# Designing a minibinder against a DUF3892 protein

The surface this binder covers, on a DUF3892 domain-containing protein from Bacillales, is a patchwork of strands, loops and short stretches of helix. It is largely polar, with aspartates, arginines and exposed backbone surrounding a few aromatic and aliphatic side chains.

The target sequence is: MAEQVVAVRKNGDGDIIELKLSSGQVVDYKQAQQMADNGEIEHVNTFQGRDGDKHLRSDADGDPTNNLDNLPTF

The starting design, an 83-residue helical minibinder, is: SAGRKKRHLSEAEKLARVREHLEVLALAARHEGFKSPYAFLNYILNEFSSLRMAEAYVDYLVDQDPALRPYERELKRIVREII

In silico complex, binder last:
Amino acid sequence: MAEQVVAVRKNGDGDIIELKLSSGQVVDYKQAQQMADNGEIEHVNTFQGRDGDKHLRSDADGDPTNNLDNLPTF
Amino acid sequence: SAGRKKRHLSEAEKLARVREHLEVLALAARHEGFKSPYAFLNYILNEFSSLRMAEAYVDYLVDQDPALRPYERELKRIVREII
Repeated sequence: MAEQVVAVRKNGDGDIIELKLSSGQVVDYKQAQQMADNGEIEHVNTFQGRDGDKHLRSDADGDPTNNLDNLPTF
Repeated sequence: SAGRKKRHLSEAEKLARVREHLEVLALAARHEGFKSPYAFLNYILNEFSSLRMAEAYVDYLVDQDPALRPYERELKRIVREII
């Protein structure tokens, strides 16, 4: 069963560094990207910028309530 | 920090940004599958927690869709204005 992101932790620059999943599991940003690529987290996908860094983003579904920067912090 | 809110734009401010950048926001919204330029702007505001992430998203958009390439500087300016 795929998980959902329920909360995020940010560093001092506002970058997401950890994500809490619906199971209660906490994963770091790279783990979350790998899980999203494997279809293990719903409503998210990854993209790659020109700098070579992979990033996680919410699917373009028009529901702002589960957009990553709208989630509670922990 | 827990509970800290990021930058907040009023409805009027969002509409002003949409009016100012209507052509590019409409084009990007259509290519990404958003219902409107407003919906696309709102997605950016609610999704990206840092300018670095928002700019990386712009890079991705213009690399995926050649029709957006001429608007790269305007798209970068938009995210810098609102993030």

At the outset, the binder's second helix lays Y43, N46 and E47 against target R57, S58 and the stretch from N67 to N70. Its third helix faces target F47, R50 and H55. All structures and effects on binding here are computed rather than measured, so they may be mistaken. Every substitution is in the binder, and each variant is made from, and compared with, the best design so far.

Variant 1. F34L, E47D, M53R and E72P together give a better predicted binder. Where binder M53 only grazed the target, R53 forms a salt bridge with target D15, lies against Y29 and hydrogen-bonds to the I16 backbone. The shorter binder D47 keeps the hydrogen bonds to target S58 and L68, L34 still meets target A60, and P72 gives up a salt bridge to target R50. Pairing arginine with an acidic loop is a plausible gain, though no single substitution can take the credit. All four are carried forward.

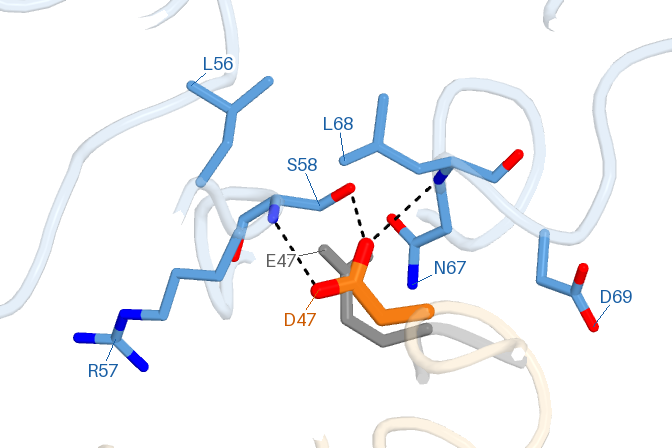
E47D, with the old side chain in gray, the new one in orange, and target residues including R57, S58 and L68 in blue. Each close-up shows one of several predicted models, with close polar atoms joined by dashes; some don't hold up in repeat predictions, and the text doesn't count them.

Variant 2. With E32N and D47E, the modelled interface deteriorates. Neutral N32 still touches target A60 but loses the salt bridge to target R57. Binder E47 retains its hydrogen bonds and adds contacts with target L68 and D69, while binder Y43 stops packing against target S58. Either substitution could be responsible, and neither is kept.

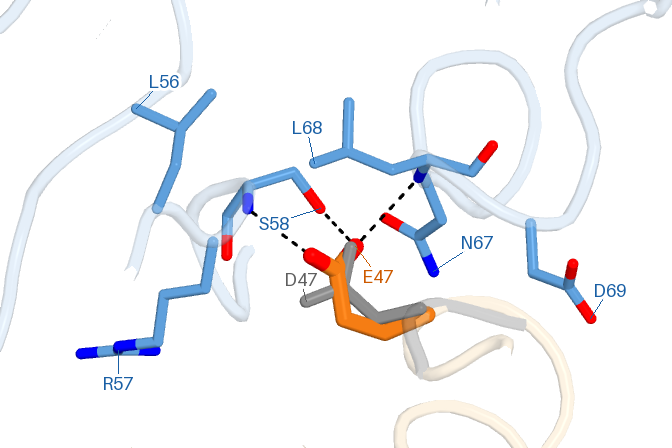
D47E beside target R57, S58, L68 and D69.

Variant 3. K35S and L45I improve the modelled interface, and both stay. Binder position 35, in a loop, has no lasting target contact before or after, and position 45 only brushes target D69 with either side chain. The contacts do not explain the gain.

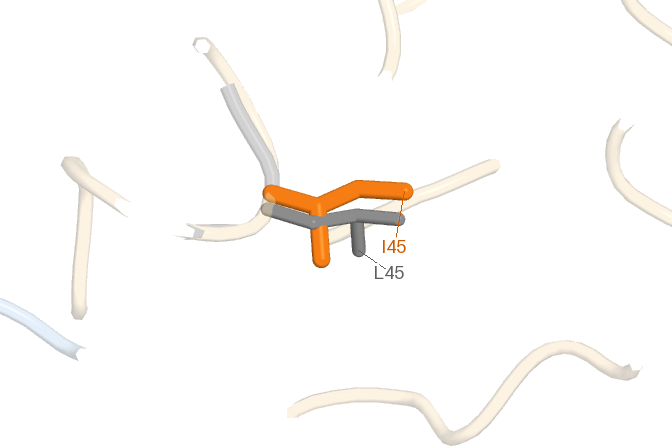
L45I, with no target residue near enough to draw.

Variant 4. Combining N46H, R52H, R53Y and D59S makes a much poorer predicted binder, which cannot be placed reliably on the target. Both binder arginines had formed salt bridges with target D15, binder D59 had paired with target R50, and binder N46 had nestled against target P64, N67 and N70. Removing so much charge pairing probably hurts, but the effects cannot be separated.

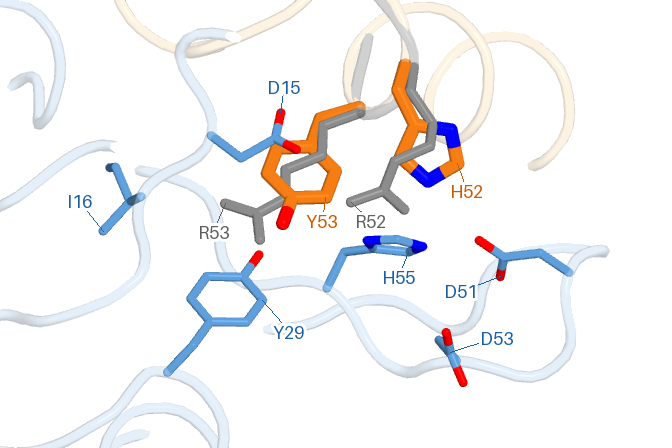
R53Y and R52H near target D15, Y29, D51 and D53.

Variant 5. R53Y and Y57R cause the modelled interface to deteriorate sharply, leaving no trustworthy bound arrangement. Tyrosine at binder position 53 cannot replace the salt bridge to target D15. Binder Y57 had rested on target F47 and R57, so an arginine there may bring two positive charges together as well as removing an aromatic contact.

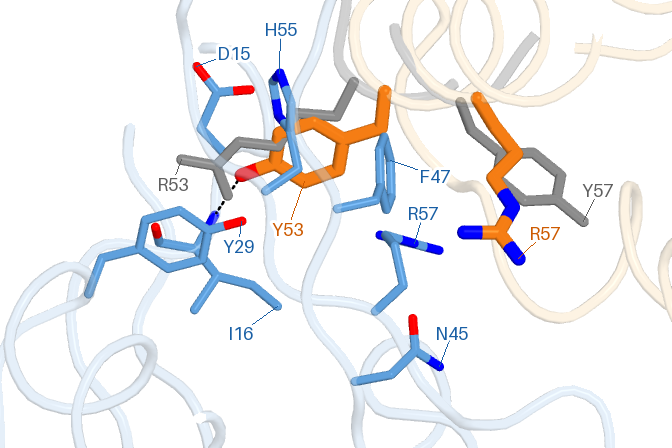
R53Y and Y57R with target D15, Y29, F47 and R57.

Variant 6. The set Y43H, F48E, S50V and D63Y yields a far poorer predicted binder whose position on the target is uncertain. Binder Y43 had hydrogen-bonded to target R57 and S58, F48 had covered target F47 and R57, S50 had hydrogen-bonded to target D15, and D63 had paired with target R50. Each replacement alters the reach, polarity or charge behind those contacts, so any could contribute.

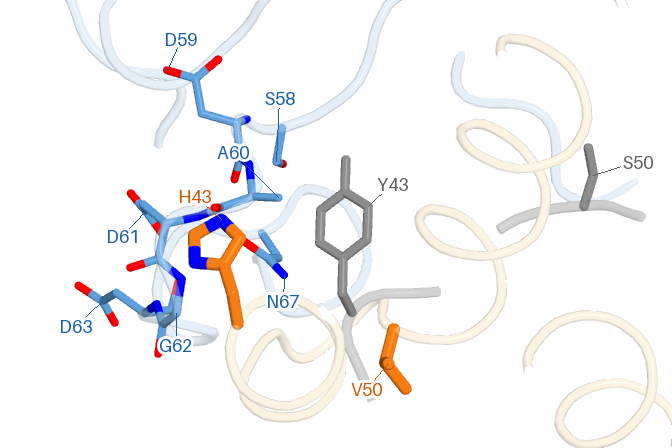
Y43H and S50V, with the variant laid onto the earlier design's pose, and target residues including S58, A60 and N67.

Variant 7. After R52K and D59E, the modelled interface deteriorates greatly. Binder K52 loses the arginine's salt bridge to target D15 and only skims target D51 and D53. Binder E59 trades a salt bridge with target R50 for a hydrogen bond to its backbone. The bridges from binder K6 to target D69 and binder R53 to target D15 also vanish. Both substitutions preserve charge, which suggests that side-chain shape and length matter too.

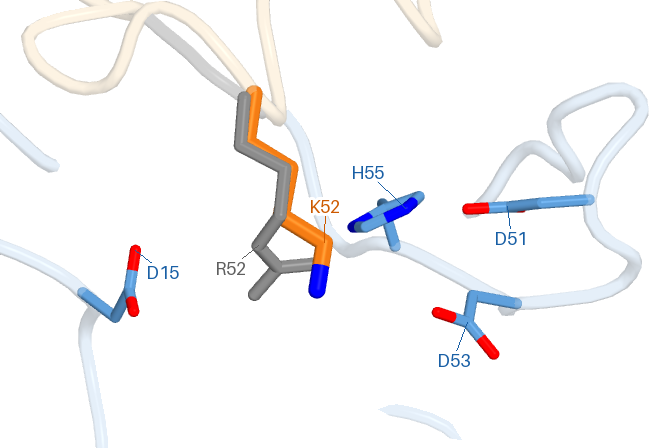
R52K among target D15, D51, D53 and H55.

Variant 8. L22E alone produces a better predicted binder and is carried forward. This position in the binder's first helix makes no persistent target contact as either leucine or glutamate. An effect on the binder's own fold or overall charge is possible, but the contacts offer no explanation.

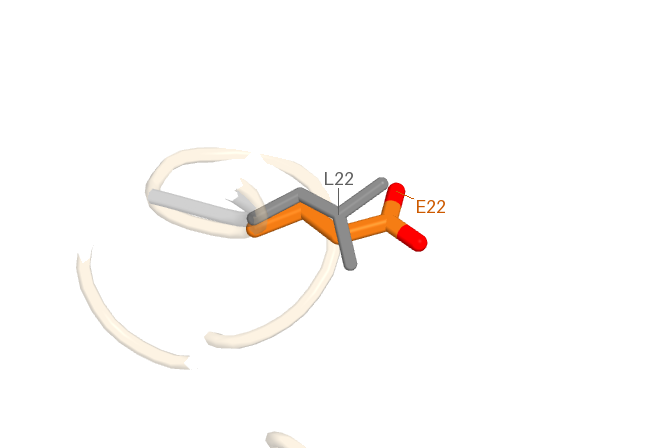
L22E, with no target residue within drawing distance.

Variant 9. The single substitution Y43L gives a much poorer predicted binder, with no dependable placement on the target. Binder Y43 had hydrogen-bonded to target R57 and the S58 backbone while packing against S58 and A60. Leucine has neither the hydroxyl nor the flat ring, so tyrosine's combination of polar bonding and packing appears important here.

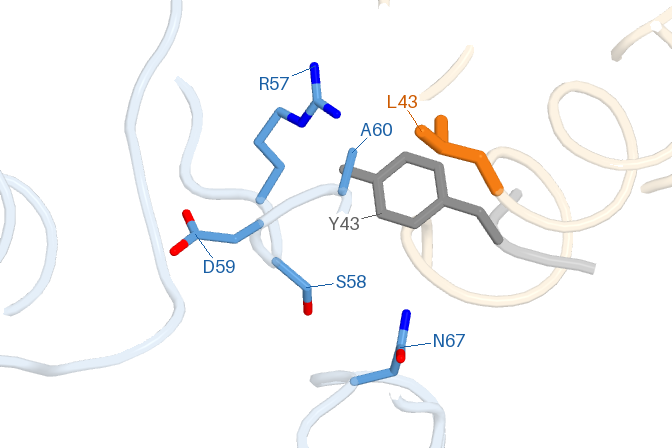
Y43L facing target R57, S58 and A60.

Variant 10. With V62A, the modelled interface improves, and the alanine is retained. Valine at this position in the binder's third helix scarcely reached target R50, and alanine has no regular target contact. Elsewhere, binder D47 shifts its packing from target R57 to N67 and L68, and binder A56 leaves target H55. The benefit may be indirect, through a small change in how the helices settle.

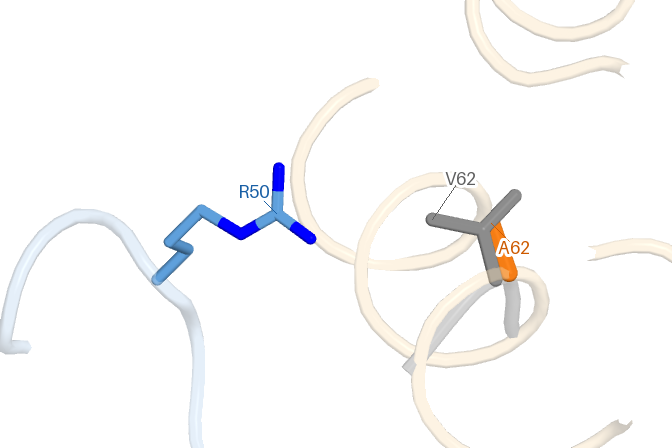
V62A and target R50.

Variant 11. E32I, L34W, N46R and F48K make the modelled interface deteriorate severely, and no convincing complex emerges. Binder E32 had formed a salt bridge with target R57, which isoleucine cannot do, and lysine replaces the F48 ring beside that same positive residue. Bulkier side chains also arrive where binder L34 met target A60 and binder N46 met target N67 and N70. Repulsion and crowding are both plausible causes.

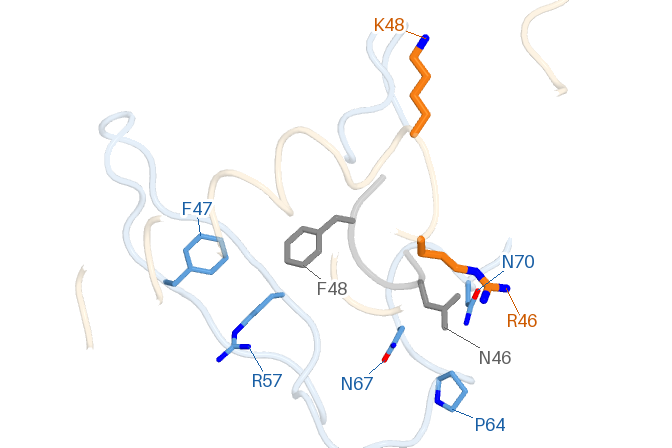
N46R and F48K, with the variant laid onto the earlier design's pose, near target F47, R57, N67 and N70.

Variant 12. The V18A variant is a far poorer predicted binder. Neither side chain at this first-helix position holds a target contact, yet binder K6 and R53 lose their salt bridges to target D69 and D15, and binder D47 stops packing against target L68. The valine may support the fold that positions these residues.

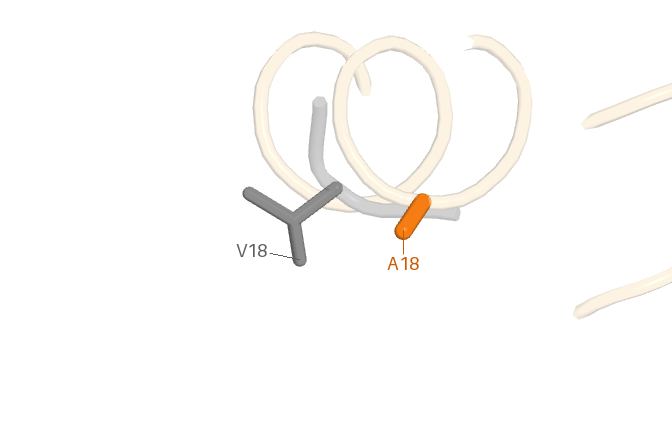
V18A, with the old binder laid onto the new pose and no target residue close enough to show.

Variant 13. The modelled interface deteriorates markedly with V24A. This position, also in the binder's first helix, has no stable target contact in either form. Binder F48 nevertheless comes away from target F47, and binder D47 shifts from target N67 and L68 back to R57. Trimming the valine perhaps disturbs packing within the binder.

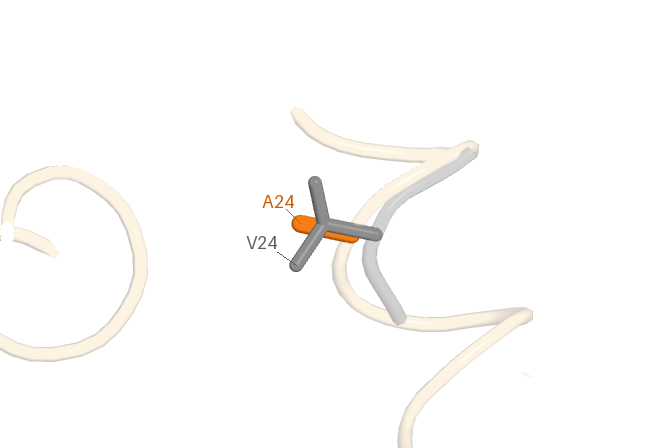
V24A, with no target residue close enough to appear.

Variant 14. Y57S together with D59L results in a much poorer predicted binder that has no well-defined position on the target. Serine removes the ring that lay against target F47 and R57. Binder D59 makes only glancing contact with target R50 in the best design so far, so the lost tyrosine is the likelier cause, although this pair does not isolate it.

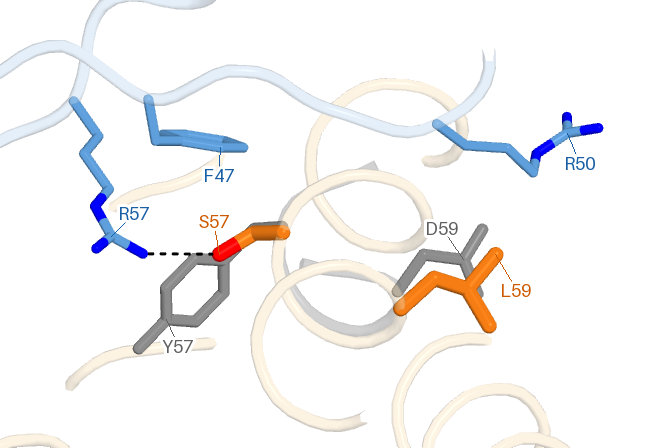
Y57S and D59L opposite target F47, R50 and R57.

Variant 15. K6L makes the modelled interface deteriorate substantially. The lysine, in the binder's opening loop, formed a salt bridge with target D69, which the uncharged leucine hardly reaches. Binder D47 also loses its packing with target N67 and L68, as does binder F48 with target F47. The charge pair may help keep the wider interface seated.

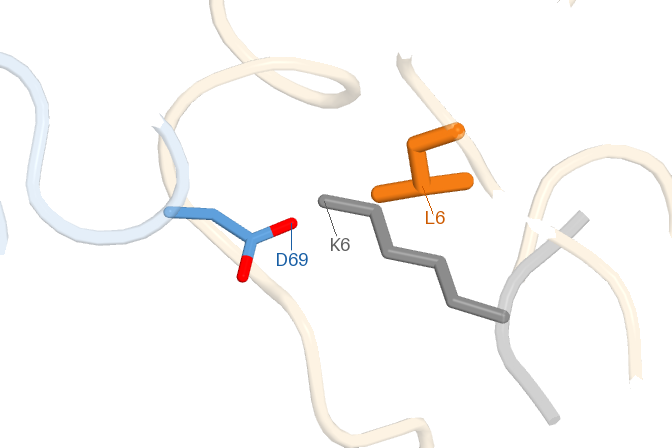
K6L near target D69, with the old binder laid onto the new pose.

Variant 16. L15R and I44L add up to a poorer predicted binder. Neither position, in the binder's first and second helices respectively, engages the target consistently before or after. Binder S50 and A56 gain packing with target G14 and H55, while binder D47 and F48 lose it with target L68 and F47. This suggests an indirect shift, which either substitution could cause.

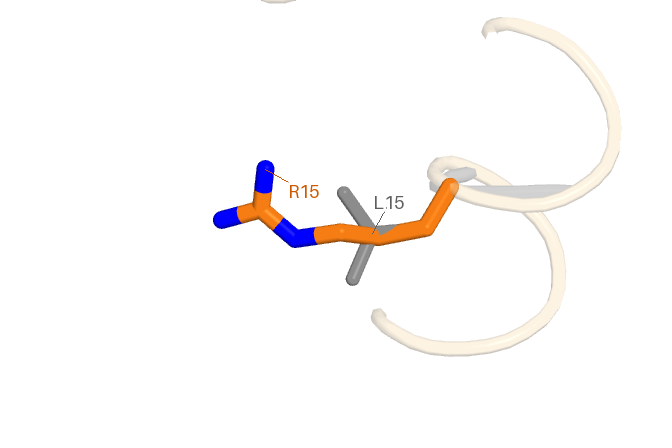
L15R, with no target residue in drawing range.

Variant 17. On its own, D47E gives a far poorer predicted binder. Glutamate keeps the hydrogen bonds to target S58 and L68 and adds one to N67, but packs against target R57 in place of N67 and L68. Binder Y43, F48 and R53 lose packing with target S58, F47 and D15, respectively. In line with variants 1 and 2, the shorter aspartate seems to supply the main hydrogen bonds while letting its neighbors fit better.

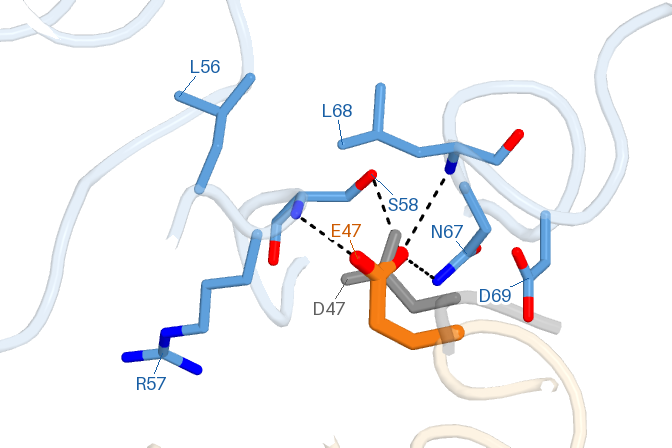
D47E alongside target R57, S58, N67 and L68.

The best design overall is variant 10, which carries L22E, F34L, K35S, L45I, E47D, M53R, V62A and E72P. It is a far better predicted binder than the starting design, and its interface is modelled with confidence.

Its sequence is: SAGRKKRHLSEAEKLARVREHEEVLALAARHEGLSSPYAFLNYIINDFSSLRRAEAYVDYLADQDPALRPYPRELKRIVREII

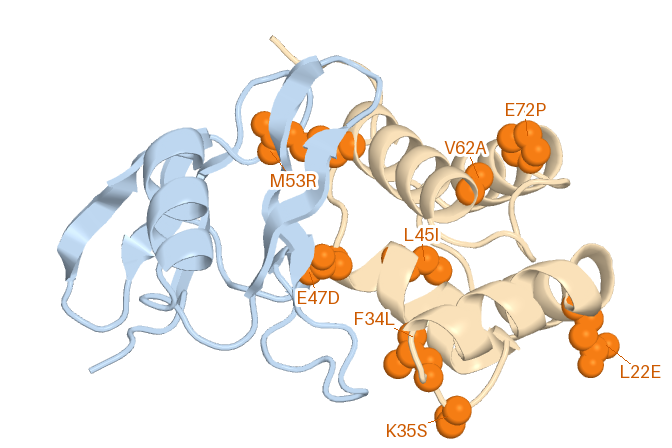
The whole final complex, with the target in pale blue, the binder in pale orange and the side chains that differ from the start as orange spheres.

For this target, the predictions favor a closely fitted polar center. Tyrosine at binder position 43 engages target R57 and S58, and aspartate at binder position 47 bonds to target S58 and the L68 backbone. Single substitutions support both choices, as well as lysine at binder position 6, opposite target D69.

Other preferences rest on contacts and grouped substitutions, so they are less certain. The models favor arginines at binder positions 52 and 53, both pairing with target D15, and R52 also reaching target D51 and D53 in the final design. Aromatic binder residues F48, Y57 and Y60 gather around target F47. Acidic binder E32 and D63 meet target R57 and R50, while the small polar binder residues N46, S49 and S50 fit against the target around N70, G14 and D15.

The predictions argue against lengthening binder D47, removing the tyrosines at 43 and 57, breaking the charge pairs with target D15 and D69, or assuming that side chains of equal charge are interchangeable. They also favor valine over alanine at binder positions 18 and 24, but alanine at 62 and glutamate at 22, so positions that make no lasting contact with the target need to be judged one by one.